# Nanobody mutations against a phage gp6-like head-tail connector protein

The target was the phage gp6-like head-tail connector protein from an uncultured archaeon.

Target sequence: MATIFNTPQDVERAIAVIEWSRQYMEMNQAHISKIEYVQASLLLLRRAAGTTADLPEDRAQLVASTLKNCIKFHDLNSAEPIDPAWVSSLPALQGVRADWF

Starting nanobody, numbered sequentially like the target: QVQLQESGGGLVQAGGSLRLSCAASGTILSRNPAGWYRQAPGKERELVASITRKGTTNYADSVKGRFTISRDNAKNTVYLQMNSLKPEDTAVYYCAVPAYRRGSGYAASTYWGQGTQVTVSS

All structures and binding outcomes here were predicted by computation, not measured.

## CDR1 and CDR3

Round 1 put Ala34→Trp/Gly35→Tyr/Thr110→Tyr into the starting nanobody, the first template. Ala34 and Gly35 had grazed target Met27, and Thr110 had hydrogen-bonded to target Gln23. Once these mutations were in, predicted affinity was much lower. No reliable pose emerged, perhaps because the aromatic rings needed too much room.

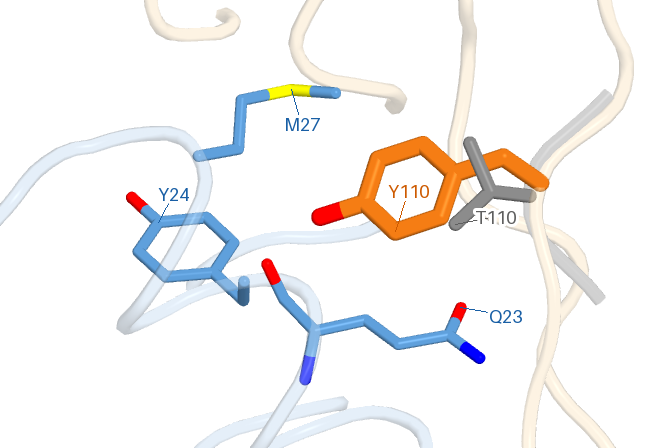
Thr110→Tyr laid onto the template's pose, with the old side chain gray, the new one orange, and target Gln23, Tyr24 and Met27 blue. Dashes in these pictures mark polar contacts in a single prediction; the discussion ignores those that don't recur across predictions.

Round 2 tried Tyr100→Asp in CDR3, where the ring had rested against target Ala16, Val17, Trp20 and Ile82. Following this mutation, modelled binding was impaired. The binder could not be placed with confidence; a carboxylate probably suited this hydrophobic patch poorly.

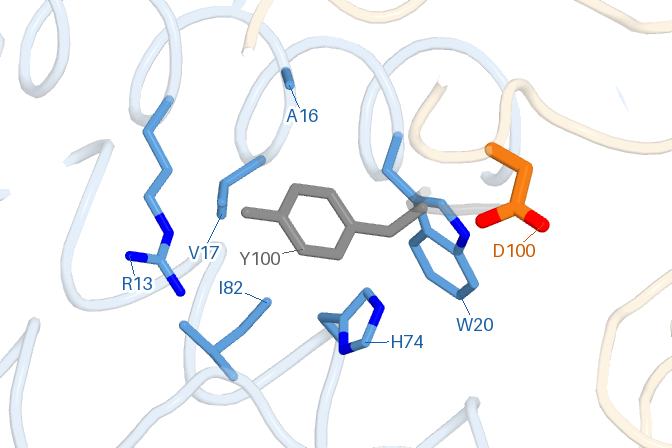
Tyr100→Asp with target Ala16, Val17, Trp20 and Ile82.

Round 3 removed the same ring from that patch with Tyr100→Pro. Placed in the template, it shifted predicted binding unfavorably. The pose was uncertain, and this template seemed to rely on the tyrosine's packing.

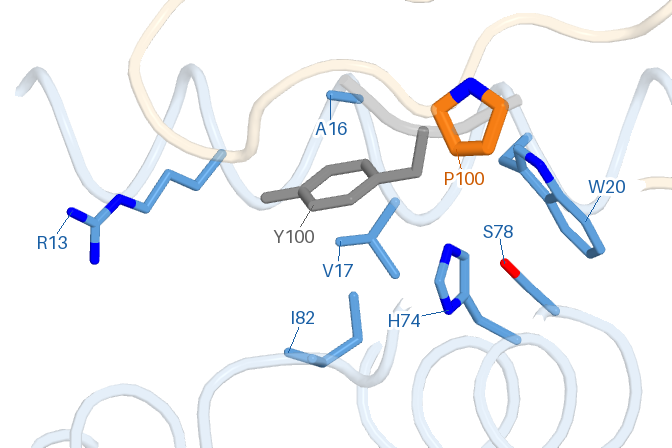
Tyr100→Pro with target Ala16, Val17, Trp20 and Ile82.

Round 4 combined Arg31→Lys/Ala108→Ile/Ser109→Phe. Arg31 had hydrogen-bonded to target Ser78 and Ala79 and formed a salt bridge with Glu80. Ala108 had lain against target Ala16, Glu19 and Trp20, and Ser109 had brushed target Gln23. In silico, the combination lowered affinity. With no dependable pose, the cause stayed unresolved.

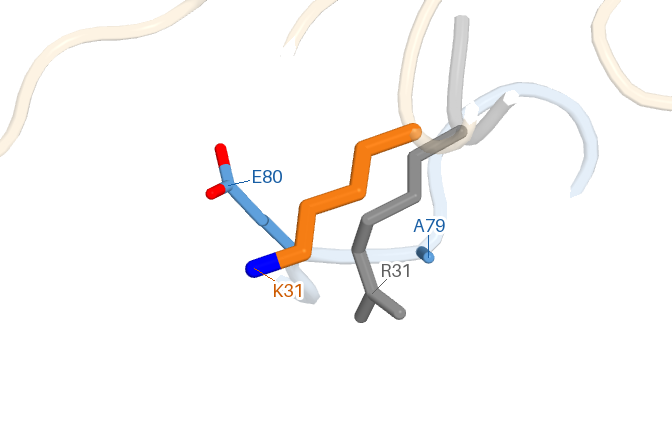
Arg31→Lys with target Ala79 and Glu80.

Round 5 made Asn32→Arg, replacing a CDR1 residue hydrogen-bonded to target Ser78. Once arginine was in, expected affinity was lower. No clear pose formed; the longer side chain may not have fitted this polar contact.

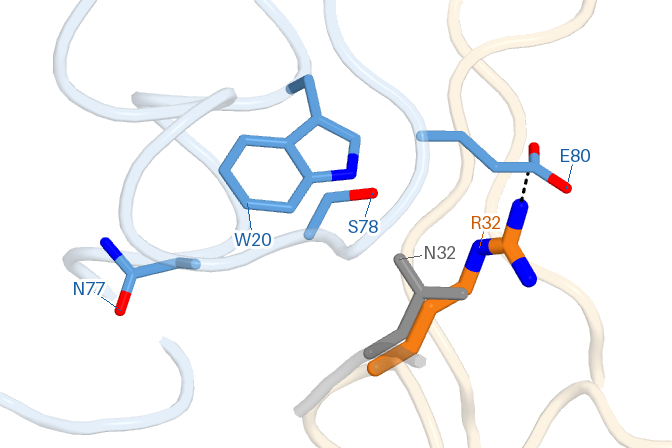
Asn32→Arg with target Trp20, Asn77, Ser78 and Glu80.

## The target's Trp20 helix and Ser78 loop

Round 6 introduced Pro33→Leu/Lys54→Arg/Thr110→Ile. Pro33 had sat against target Trp20 and Tyr24, Lys54 had grazed target Leu76, and Thr110 had hydrogen-bonded to target Gln23. Following these mutations, predicted binding improved greatly, and the variant became the template. Leu33 covered target Tyr24, Met27 and Asn28, and Ile110 met target Gln23 and Met27. Arg54 stayed peripheral, and binder Ser50 lost its hydrogen bond to target Asn28. Hydrophobic enclosure of the methionine plausibly helped, though no mutation was tested alone.

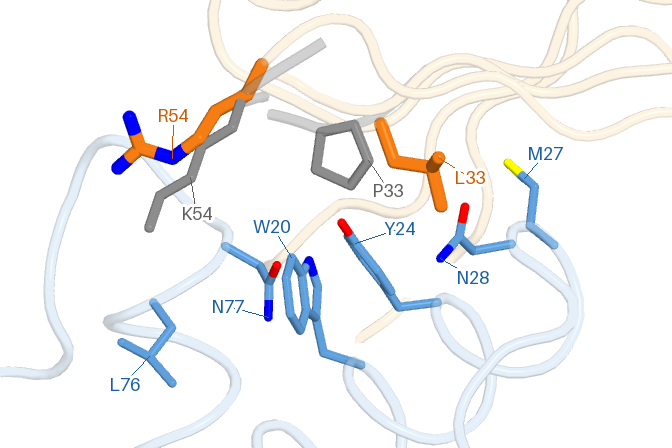
Pro33→Leu/Lys54→Arg with target Trp20, Tyr24, Met27, Asn28 and Leu76.

Round 7 repeated Tyr100→Pro on this template, whose tyrosine touched target Ala16, Val17 and Trp20. Placed here, it shifted computed binding sharply for the worse. No trustworthy pose remained, suggesting that nothing compensated for the missing ring.

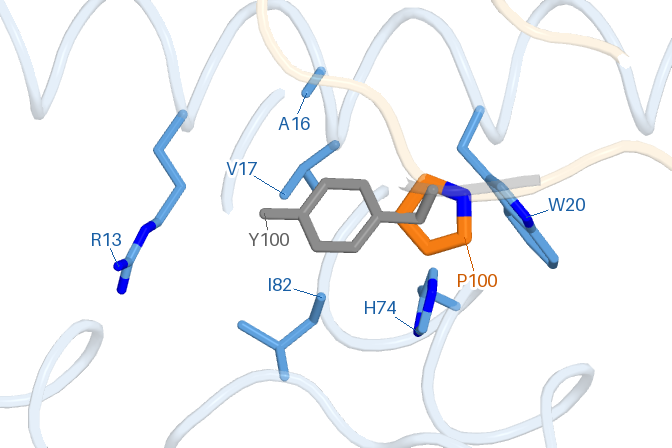
Tyr100→Pro with target Ala16, Val17 and Trp20.

Round 8 tested Arg53→Phe in CDR2, where arginine had leaned on target Ser78. In silico, affinity fell. Phe53 contacted target Asn77, Ser78 and Ala79, and binder Ser50 regained its bond to target Asn28, so the contacts did not explain the decline.

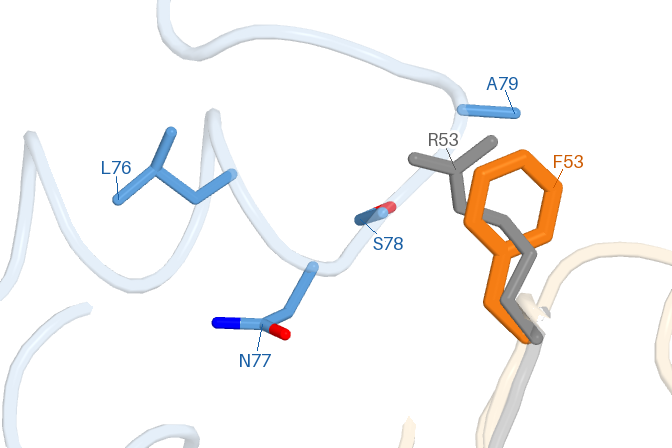
Arg53→Phe with target Leu76, Asn77, Ser78 and Ala79.

Round 9 made Thr56→Ser/Pro98→Leu/Tyr100→Pro. Thr56 had lacked a steady contact. Pro98 had touched target Met27 and hydrogen-bonded through its backbone to target Trp20, while Tyr100 had covered target Ala16, Val17 and Trp20. Once all three were in, predicted affinity was higher, and they were carried forward. Leu98 packed against target Trp20, Gln23 and Tyr24, whereas Ser56 and Pro100 made no lasting contact. Binder Tyr106 reached target Val17, and binder Ser50 and Arg53 gained hydrogen bonds to target Asn28 and the Asn77 backbone, respectively. Since Pro100 alone had fared badly, its companions probably compensated, perhaps through the leucine's packing.

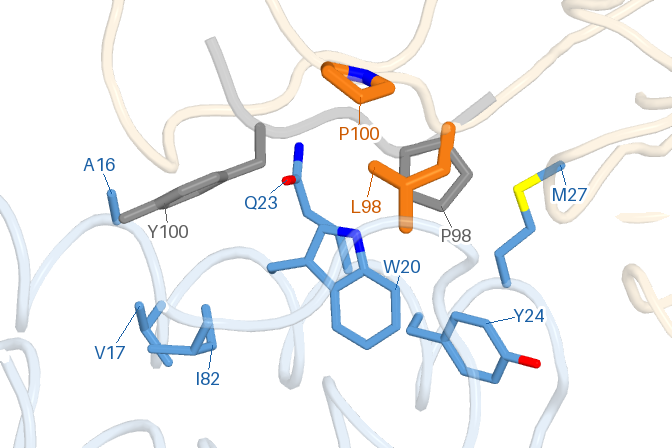
Pro98→Leu/Tyr100→Pro with target Val17, Trp20, Gln23, Tyr24 and Met27.

Round 10 tried Leu33→Asn/Arg54→Tyr/Ala108→Ile. Leu33 had covered target Tyr24, Met27 and Asn28, Arg54 had skimmed target Leu76, and Ala108 had brushed target Trp20 and Gln23. Following these mutations, modelled binding was severely impaired. The pose was unresolved; lost hydrophobic packing at binder position 33 or crowding at 108 could have contributed.

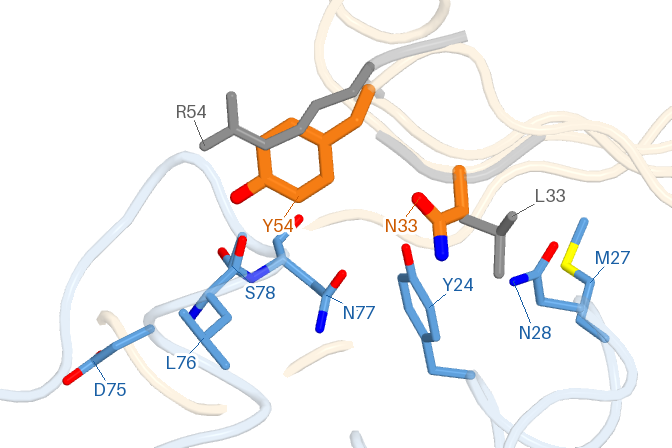
Leu33→Asn/Arg54→Tyr laid onto the template's pose, with target Tyr24, Met27, Asn28 and Leu76.

## Around target Met27 and along CDR3

Round 11 introduced Ala34→Val/Thr52→Asn/Ala108→Gly. The old residues had made only glancing contacts, respectively with target Met27, with Tyr24 and Asn28, and with Trp20 and Gln23. Placed in the template, the mutations left predicted binding about where it was and were not kept. Val34 and Asn52 stayed marginal, and the Gly108 backbone hydrogen-bonded to target Gln23. A bond to the target's Met27 backbone passed from binder Ser50 to Tyr37, so gains and losses may have cancelled.

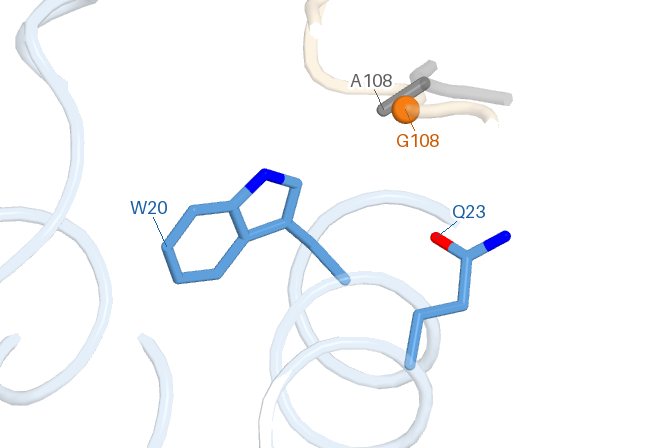
Ala108→Gly with target Trp20 and Gln23.

Round 12 combined Ser50→Tyr/Asn58→Ser/Tyr106→Phe. Ser50 had hydrogen-bonded to target Met27 and Asn28, and Asn58 had touched target Asn28 and Gln29. Tyr106 had nestled among target Arg13, Val17, Ile82 and Trp86, bonding to the Asp83 backbone. In silico, affinity dropped steeply. No convincing pose emerged; bulk at binder position 50 and the missing hydroxyl at 106 were both plausible causes.

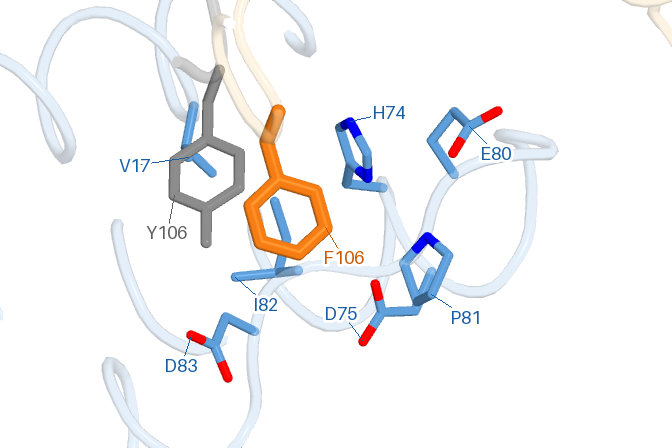
Tyr106→Phe laid onto the template's pose, with target Val17, Ile82 and Asp83.

Round 13 made Leu98→Ile, where leucine had lain against target Trp20, Gln23 and Tyr24. Once the isomer was in, expected affinity was lower. Ile98 kept those partners and added target Met27, but binder Ser50 and Arg53 lost their bonds to target Asn28 and Asn77. Branching nearer the backbone may have nudged CDR2 out of register.

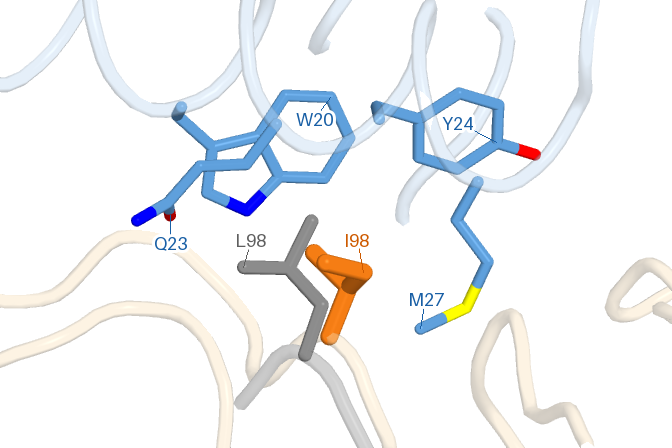
Leu98→Ile with target Trp20, Gln23, Tyr24 and Met27.

Round 14 tested Leu33→Lys/Val97→Ile/Leu98→Val. The leucines had together covered the target helix from Trp20 to Asn28, and Val97 had grazed target Met27. Following these mutations, computed binding was much weaker. The binder had no reliable placement, possibly because a charge and a shorter side chain disrupted the hydrophobic center.

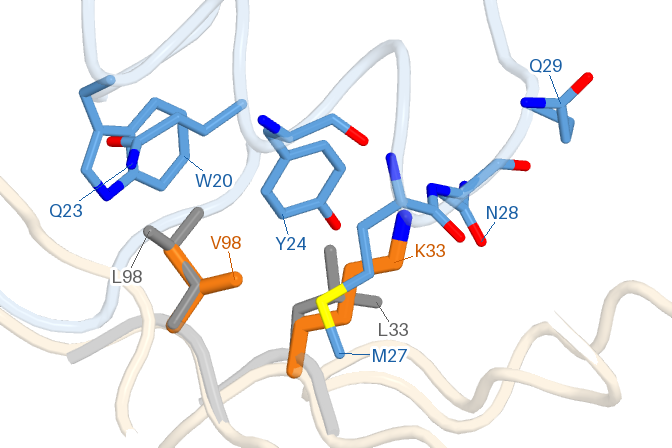
Leu33→Lys/Leu98→Val laid onto the template's pose, with target Trp20, Tyr24, Met27 and Asn28.

Round 15 tried Tyr106→Arg alone, replacing the ring held by target Arg13, Val17, Ile82, Asp83 and Trp86. Placed in the template, it strongly disfavored predicted binding. Arg106 merely brushed target Ala16. The site probably preferred a neutral aromatic group, and target Arg13 may have repelled the new charge.

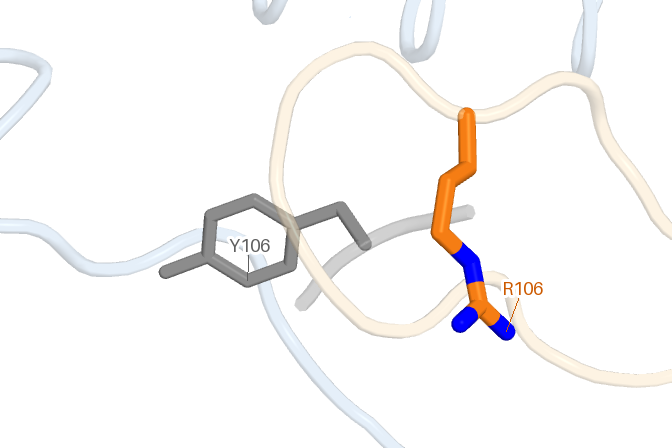
Tyr106→Arg, with the old binder laid onto the new pose and no target residue close enough to draw.

## The flanks of the interface

Round 16 made Ile28→Thr at a CDR1 position with no steady target contact. In silico, affinity rose, and this became the template. Thr28 likewise made no lasting contact, but binder Arg31 gained packing against target Ala79 and binder Tyr37 bonded to the target's Met27 backbone. Binder Leu47 and Ser50 lost contacts with that methionine, the leucine meeting target Gln29 instead. The effect seemed indirect, perhaps through the shape of CDR1.

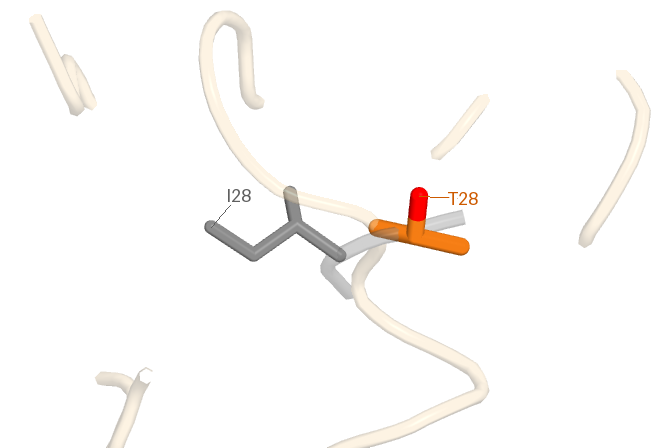
Ile28→Thr, with no target residue close enough to draw.

Round 17 introduced Arg31→Glu/Leu33→Lys/Ala108→Leu. Arg31 had touched target Ala79 and paired with Glu80, Leu33 had covered target Tyr24, Met27 and Asn28, and the Ala108 backbone had bonded to target Gln23. Once these were in, predicted affinity was far lower. No credible pose formed; repulsion from target Glu80, a buried lysine or added bulk could each have mattered.

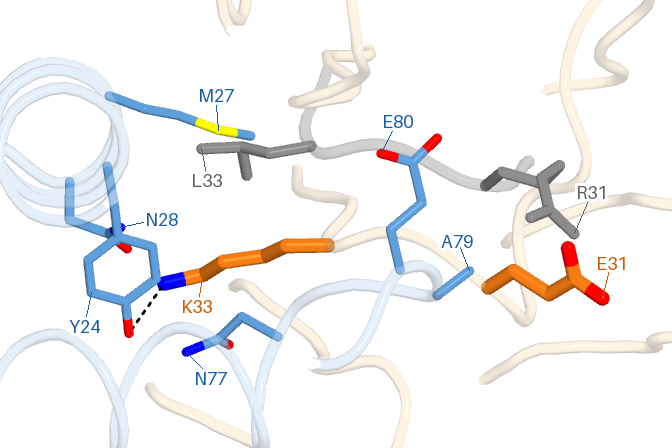
Arg31→Glu/Leu33→Lys with target Tyr24, Met27, Asn28, Ala79 and Glu80.

Round 18 combined Arg53→Ile/Tyr106→Thr/Ser109→Ile. Arg53 had bonded to the target's Asn77 backbone and touched Ser78 and Ala79, Tyr106 had filled its site beside target Ile82, and Ser109 had skimmed target Gln23. Following these mutations, modelled binding was greatly impaired. The pose shifted, with Ile53 against target Asn77, Ile109 against target Glu19, Trp20 and Gln23, and Thr106 disengaged. The new packing apparently could not replace the lost interactions.

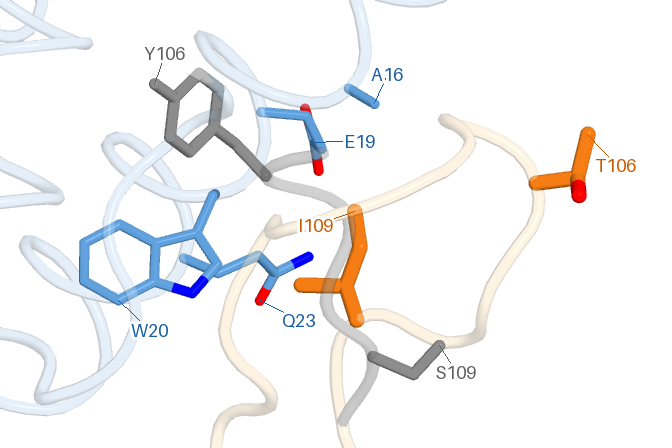
Tyr106→Thr/Ser109→Ile, with the old binder laid onto the new pose beside target Ala16, Glu19, Trp20 and Gln23.

Round 19 tested Val97→Ile/Tyr106→Gln/Ser109→Lys. Val97 and Ser109 had lightly touched target Met27 and Gln23, respectively, and Tyr106 had occupied the same site. Placed in the template, the mutations shifted predicted binding far downward. Ile97 and Lys109 stayed marginal, Gln106 only grazed target Ala16, and binder Arg31, Tyr37 and Arg53 lost polar contacts. Losing the tyrosine was the likeliest cause, given round 15.

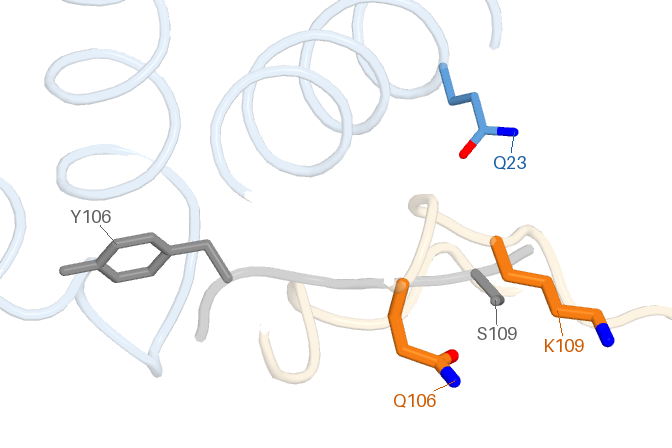
Tyr106→Gln/Ser109→Lys, with the old binder laid onto the new pose beside target Gln23.

## The whole interface

The best design came from round 16 and carried Ile28→Thr/Pro33→Leu/Lys54→Arg/Thr56→Ser/Pro98→Leu/Tyr100→Pro/Thr110→Ile. It was predicted to bind far better than the start, with a confidently modelled interface.

Final sequence: QVQLQESGGGLVQAGGSLRLSCAASGTTLSRNLAGWYRQAPGKERELVASITRRGSTNYADSVKGRFTISRDNAKNTVYLQMNSLKPEDTAVYYCAVLAPRRGSGYAASIYWGQGTQVTVSS

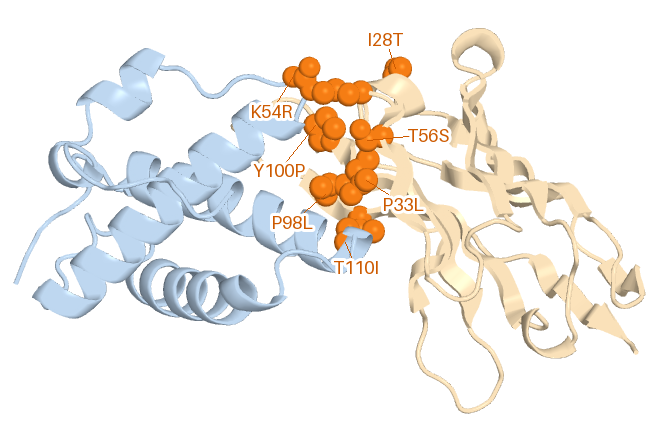
The final complex, with the target pale blue, the binder pale orange and side chains that differ from the start as orange spheres.

The predictions favored aliphatic binder residues, Leu33, Leu98 and Ile110, over the target's helical face of Trp20, Gln23, Tyr24 and Met27. They favored binder Tyr106, with its ring among target Arg13, Val17, Ile82 and Trp86 and its hydroxyl on the Asp83 backbone. Polar contacts surrounded this core: binder Arg31 paired with target Glu80, binder Ser50 bonded to target Asn28, and binder Tyr37, Arg53 and Arg54 bonded to the target backbone at Met27, Asn77 and Leu76. Threonine was preferred to isoleucine at binder position 28, despite making no steady contact.

As single mutations in the binder, the predictions disfavored Arg32, Phe53, Ile98 and especially Arg106, and Tyr100 was dispensable only alongside Leu98 and Ser56. Combined mutations gave less certain warnings against an acid at binder position 31, polar or charged residues at 33, and bulky ones at 34, 35, 50 and 108.